Swapping side chains on a nanobody against Immunity protein 50

The target is Immunity protein 50 of a polymorphic toxin system, from Saccharothrix: MMNAHLNIYFEYLRRASWSMTRVVVENDGDNVSLSVEATSPGEGLVLRLRFSGVTGLRLQQSEGFSLDLQIIDMTSDGWEGLRYKVTDPEHDILAFWCEDVQVDTL

The starting nanobody, numbered sequentially along its chain: QVQLQESGGGLVQSGGSLRLSCAASRNILILDVVGWYRQAPGNQRELVASIRSSGRLHYVDSVKGRFTISRDIAENTVYLQMNSLNPEDTAVYYCKGLDMSTAYGTSYWGKGTQVTVSS

In silico complex, binder last:
Amino acid sequence: MMNAHLNIYFEYLRRASWSMTRVVVENDGDNVSLSVEATSPGEGLVLRLRFSGVTGLRLQQSEGFSLDLQIIDMTSDGWEGLRYKVTDPEHDILAFWCEDVQVDTL
Amino acid sequence: QVQLQESGGGLVQSGGSLRLSCAASRNILILDVVGWYRQAPGNQRELVASIRSSGRLHYVDSVKGRFTISRDIAENTVYLQMNSLNPEDTAVYYCKGLDMSTAYGTSYWGKGTQVTVSS
């Protein structure tokens, strides 16, 4: 079953090139969440991805911050709470696993 | 590279107990998640219980209150204590580990240990 938020993300990704403007990691002791905000010339909104249940977070500085995250549904692996594997194949800015992803606009 | 070896399986009567061990060839904390899966004949392999490197535990509903996952970091071993066993618990039990240190993650499987619960 495909996550409707992923459909939204991929739709926006097809429309324009997005630059990450903000990455926020929050830790409440038992749960880590990560938010990514991005903008694009000609788009009048901020695209935001919110990842919950984040594990194995790797974050690296890069010369550019293009938003082009690969999000793979790993449900067939069967791990509890590790539904998505998120990577940045071109720039290796972010890599992590997460339970869920929500996509909205600001 | 991590090798996982299960032990402790066998034949037990309904209501009995078994303790499974999963010994890792290297520091068990290299693995971000270690879990037990089981596969009964004709079924898909399914998660039973897991422990994250943080210590967070998870159990599927069918084993809650009967099974306990734990670890001994000094011995690089993860355990599954199985109490109040019933014939529906009969399966090959596999240890699985996930190392998230690479961008794509690496999974390791043990070879499995048979658990048979007779009525």

All structures and outcomes here are computed predictions about the interface, not measurements.

1. The binder's Ser50 (CDR2) rests against the target's Trp79, and its Leu98 (CDR3) against Trp79 and Trp97. What comes of alanine in place of Ser50 and phenylalanine in place of Leu98? Result: The predicted effect is strongly negative, so the starting design remains the incumbent, the best so far. No reliable pose emerges, and either swap may spoil the fit around Trp79.

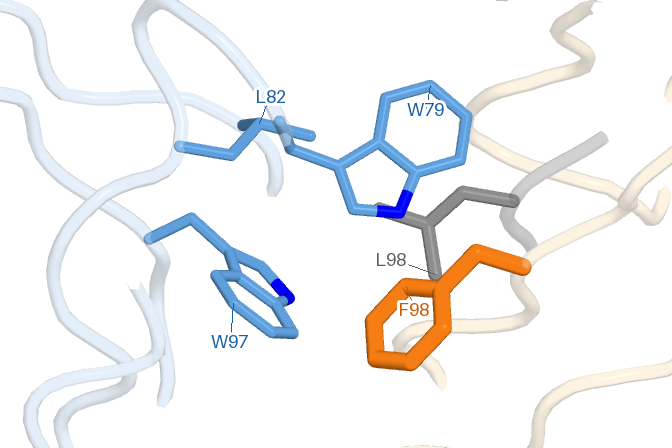
Phenylalanine in place of Leu98, with the old side chain gray, the new one orange and the target's Trp79, Leu82 and Trp97 blue. In every panel, a dashed line is a polar contact in that particular model; the text follows the consensus of the predictions, so the two can differ.

2. In CDR2, Leu57 makes no lasting contact, while His58 lies against the target's Glu80. How do isoleucine in place of Leu57 and tyrosine in place of His58 fare? Result: This is a better predicted binder and becomes the incumbent. Ile57 stays clear of the target and Tyr58 still meets Glu80. The larger ring may cover the glutamate better, though neither swap is tested alone.

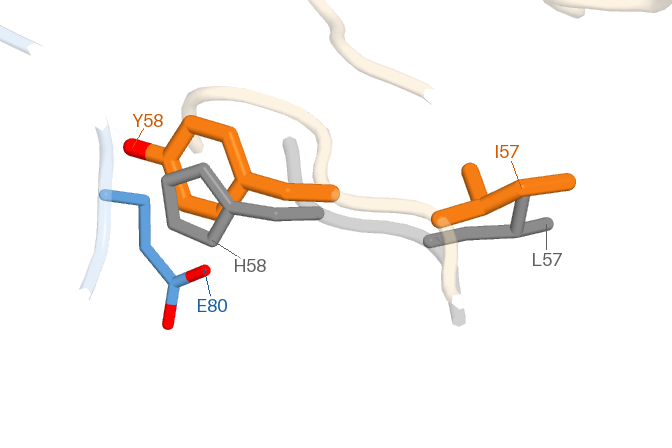
The swaps to Ile57 and Tyr58, with the target's Glu80.

3. Arg56 (CDR2) forms a salt bridge with the target's Glu80, and Gly105 (CDR3) grazes its Trp97. What about threonine in place of Arg56 and alanine in place of Gly105? Result: The calculation heavily disfavors the pair and leaves the pose uncertain. Short, neutral threonine cannot make a salt bridge, which may explain the loss.

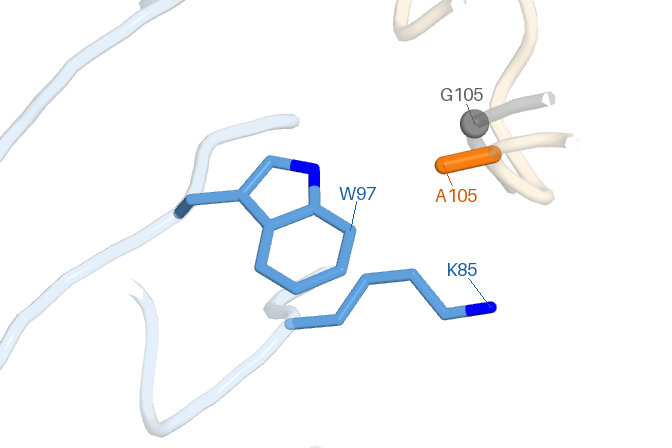
Alanine in place of Gly105, with the target's Lys85 and Trp97.

4. In CDR1, Val33 presses on the target's Trp79 and Val34 brushes it. What follows from alanine in place of Val33, isoleucine in place of Val34 and leucine in place of Arg56, the partner of the target's Glu80? Result: The trio is computed to be very unfavorable, with no dependable pose. Alanine offers the tryptophan less surface and leucine has no charge, so both are suspects.

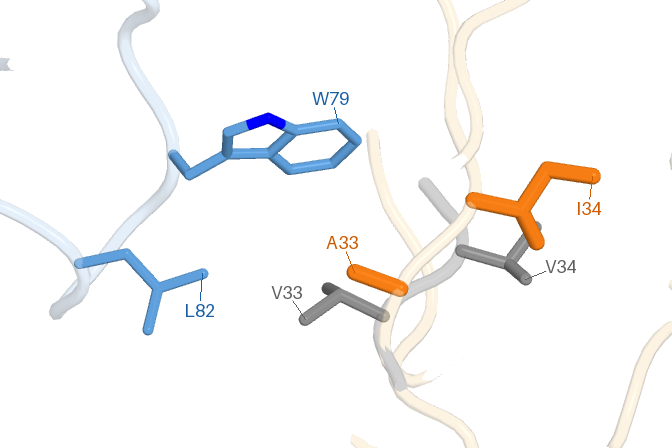
The swaps to Ala33 and Ile34, with the target's Trp79 and Leu82.

5. Tyr58 sits against the target's Glu80, and Gly97 (CDR3) skims its Trp79. What happens with leucine in place of Tyr58 and aspartate in place of Gly97? Result: The design is a much poorer predicted binder, and its placement is unclear. Losing the flat ring could be costly, as could adding a charge beside the tryptophan.

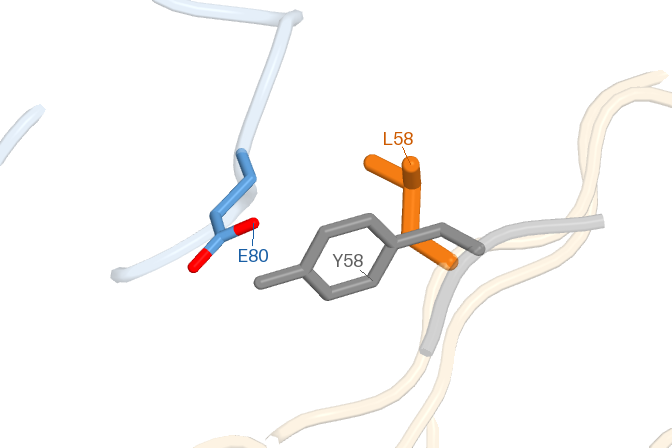
Leucine in place of Tyr58, with the target's Glu80.

6. Ser50 and Leu98 both contact the target's Trp79, and Leu98 also reaches its Trp97. How does tyrosine in place of Ser50 fare with phenylalanine in place of Leu98? Result: The predicted effect is sharply negative, without a trustworthy pose. The rings may crowd Trp79. Phe98 is shared with step 1, but is never tried alone.

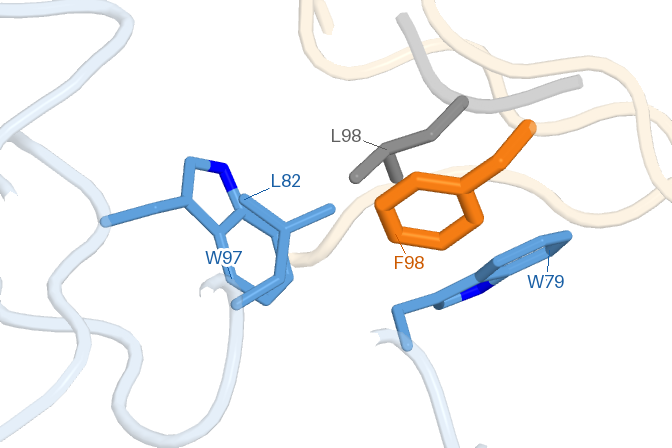
Phenylalanine in place of Leu98, with the target's Trp79, Leu82 and Trp97.

7. Met100 (CDR3) lies across the target's Thr55, Leu82 and Trp97, and Gly105 just reaches Trp97. What do serine in place of Met100 and isoleucine in place of Gly105 bring? Result: They are strongly disfavored by the calculation, which settles on no pose. Serine probably leaves this largely nonpolar patch uncovered, and isoleucine may hinder a loop shape that glycine allows.

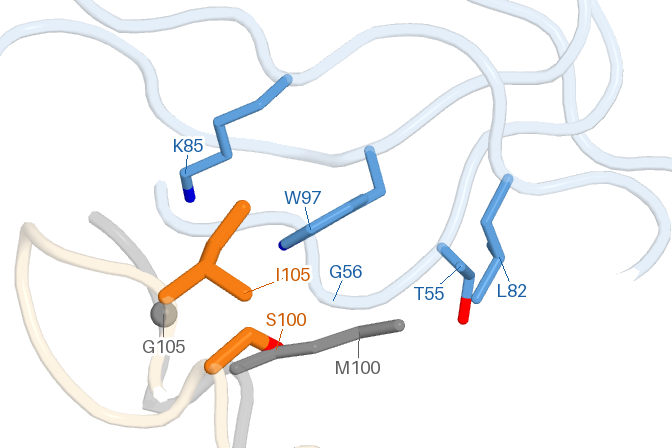
The swaps to Ser100 and Ile105, laid onto the incumbent's pose, with the target's Thr55, Leu82 and Trp97.

8. In CDR3, the backbone of Ala103 hydrogen-bonds to the target's Lys85, while Tyr104 grazes its Gln70, Lys85 and Trp97. What about lysine in place of Ala103 and glutamate in place of Tyr104? Result: The predicted effect is about neutral, and the incumbent stays. Lys103 only brushes the target, including Asp92, and the backbone bond to Lys85 passes to Glu104. The binder's Ser101 gains a backbone bond to the target's Arg58. Bonding through the backbone may explain why this stretch tolerates new charges.

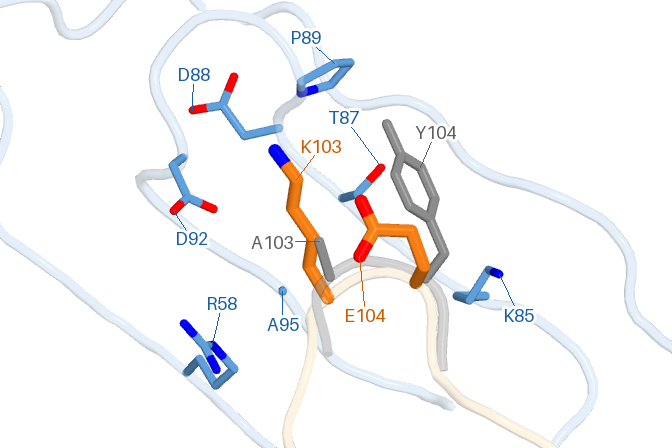
The swaps to Lys103 and Glu104, with the target's Arg58, Lys85, Thr87 and Asp92.

9. Ser50 and Gly97 border the target's Trp79, and Met100 covers its Thr55, Leu82 and Trp97. What comes of isoleucine in place of Ser50, tryptophan in place of Gly97 and lysine in place of Met100? Result: This is a far poorer predicted binder, with no firm pose. Bulk near Trp79 or charge on the nonpolar patch could be responsible.

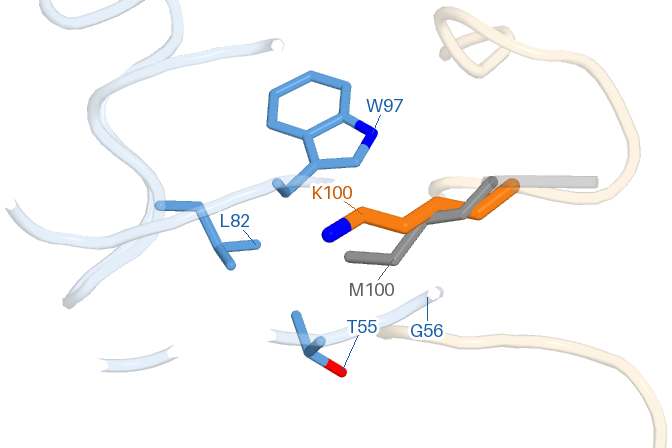
Lysine in place of Met100, laid onto the incumbent's pose, with the target's Thr55, Leu82 and Trp97.

10. Arg56 pairs with the target's Glu80, and Gly105 skims its Trp97. How do serine in place of Arg56 and glutamine in place of Gly105 fare? Result: They are computed to be highly unfavorable, and the pose is in doubt. As in step 3, the positive charge and the glycine go together, so their effects cannot be separated.

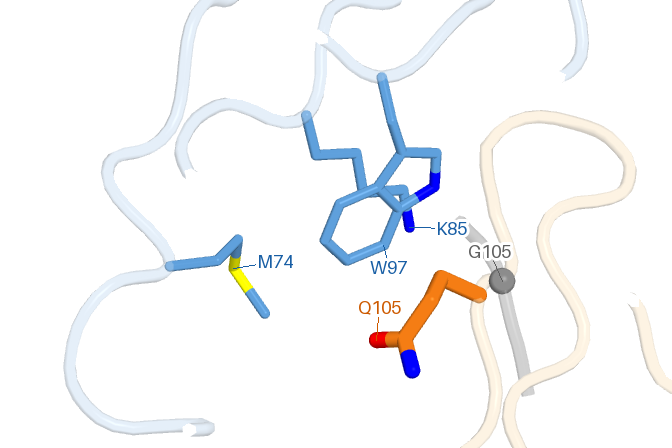
Glutamine in place of Gly105, with the target's Met74, Lys85 and Trp97.

11. On the target, Arg56 engages Glu80, Leu98 meets both tryptophans, and Ser101 (CDR3) brushes Arg58. What follows from glutamate in place of Arg56, aspartate in place of Leu98 and glycine in place of Ser101? Result: The calculation strongly disfavors them and finds no convincing pose. Glutamate would likely repel Glu80, and aspartate is ill suited to burial against aromatic rings.

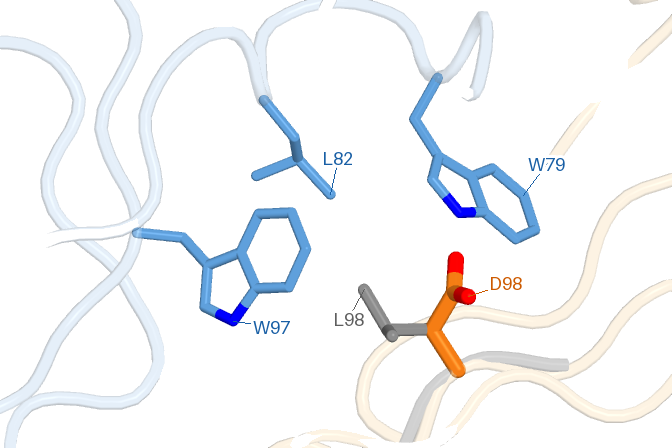
Aspartate in place of Leu98, laid onto the incumbent's pose, with the target's Trp79, Leu82 and Trp97.

12. Val34 lightly touches the target's Trp79, and Ser50 leans on it. What about arginine in place of Val34 and valine in place of Ser50? Result: The predicted effect is very negative, with the pose unresolved. Position 34 probably faces the nanobody's core, where a charge would be disruptive, and valine may fit Trp79 less well than serine.

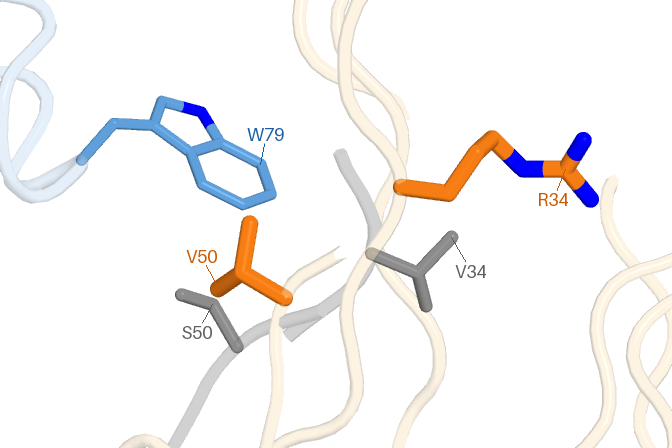
The swaps to Arg34 and Val50, with the target's Trp79.

13. Val33 presses on the target's Trp79, Val34 brushes it, and Tyr104 grazes the target's Gln70, Lys85 and Trp97. What happens with isoleucine in place of Val33, methionine in place of Val34 and glutamine in place of Tyr104? Result: The calculation favors this design, the new incumbent. Ile33 and Met34 keep the same contacts, and the backbone of Gln104 bonds to Lys85. The binder's Arg52 gains a hydrogen bond to the target's Thr55 but leaves its Leu82. Glu104 bonded likewise in step 8 without a net gain, so fuller packing by Ile33 may contribute.

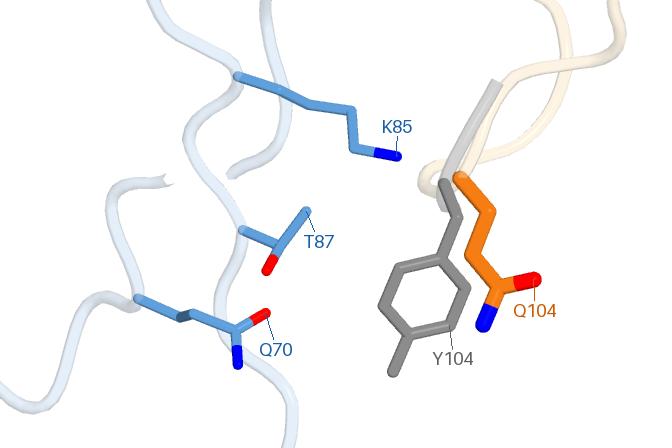
Glutamine in place of Tyr104, with the target's Gln70, Lys85 and Thr87.

14. Leu98 contacts both target tryptophans, Ser101 brushes the target's Arg58, and Ala103 skims the surface around its Lys85 and Ala95. How do valine in place of Leu98, glycine in place of Ser101 and leucine in place of Ala103 fare? Result: The variant is a much poorer predicted binder and lacks a clear pose. Valine may be too short to span the tryptophans, and glycine may loosen the loop.

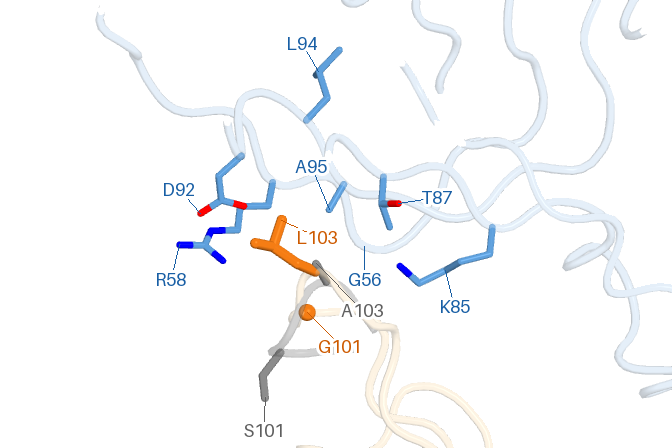
The swaps to Gly101 and Leu103, with the target's Arg58, Lys85 and Ala95.

15. Ile33 and Ser50 rest on the target's Trp79, and Arg56 pairs with its Glu80. What comes of valine in place of Ile33, glycine in place of Ser50 and histidine in place of Arg56? Result: The set is computed to be very unfavorable, with no secure pose. Valine served in earlier incumbents, so suspicion falls more on losing the serine side chain or the salt bridge.

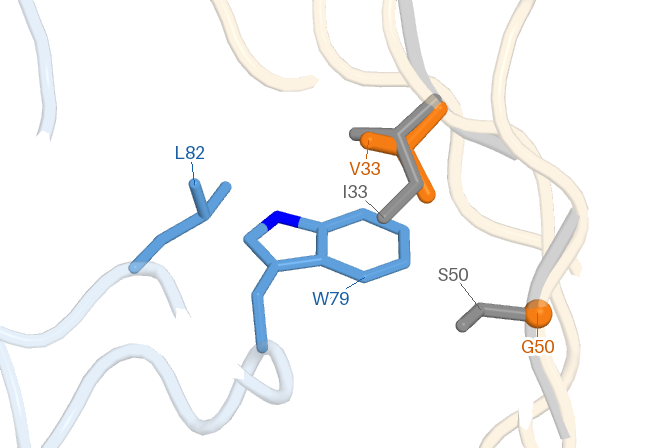
The swaps to Val33 and Gly50, laid onto the incumbent's pose, with the target's Trp79 and Leu82.

16. Tyr58 lies on the target's Glu80, and Leu98 on its Trp79 and Trp97. What about serine in place of Tyr58 and serine in place of Leu98? Result: The predicted effect is strongly negative, and no reliable pose is found. Small polar side chains probably leave gaps at both sites.

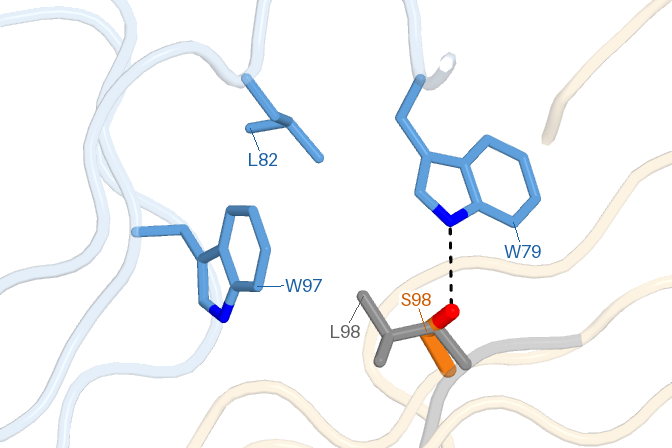
Serine in place of Leu98, with the target's Trp79, Leu82 and Trp97.

17. In CDR3, Thr106 has no lasting contact and Ser107 grazes the target's Asp77. What follows from isoleucine in place of Thr106 and threonine in place of Ser107? Result: The pair is favored by the calculation and carried forward. Neither new residue touches the target consistently, so the contacts do not explain the gain.

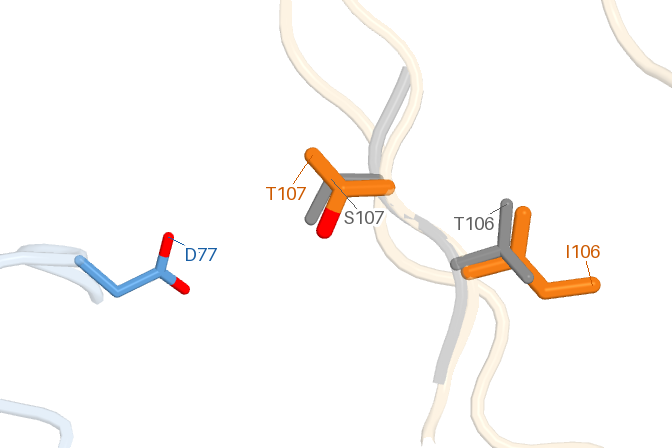
The swaps to Ile106 and Thr107, with the target's Asp77.

The best design combines steps 2, 13 and 17. It has a confidently modelled interface and is a far better predicted binder than the start: QVQLQESGGGLVQSGGSLRLSCAASRNILILDIMGWYRQAPGNQRELVASIRSSGRIYYVDSVKGRFTISRDIAENTVYLQMNSLNPEDTAVYYCKGLDMSTAQGITYWGKGTQVTVSS

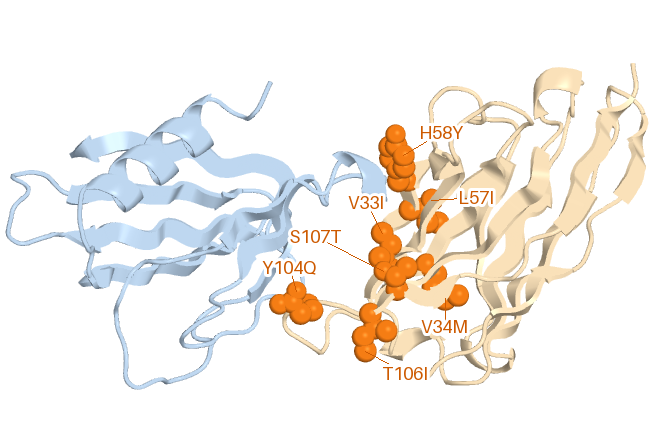
The final complex, with the target pale blue, the binder pale orange and the changed side chains as orange spheres.

The predictions favor a binder that encloses the target's Trp79, here with Ile33, Tyr37, Leu47, a small Ser50, Lys96 and Leu98. Nonpolar side chains suit the neighboring patch: Leu98 also reaches the target's Trp97, and Met100 covers its Thr55, Gly56, Leu82 and Trp97.

They also favor positive charges facing the target's acids, with Arg52 and Arg56 at Glu80 and Lys96 at Asp77, and a ring at binder position 58 against Glu80. The backbones of Ser101 and Gln104 add hydrogen bonds to the target's Arg58 and Lys85.

The calculation disfavors every variant that replaces the binder's Ser50, Arg56, Gly97, Leu98, Met100, Ser101 or Gly105, although these swaps always come with others. It points to avoiding the loss of Arg56's charge, gaps or charges against the tryptophans, and added bulk at the glycines. The predicted gains come from sets of mostly conservative swaps that preserve the central contacts.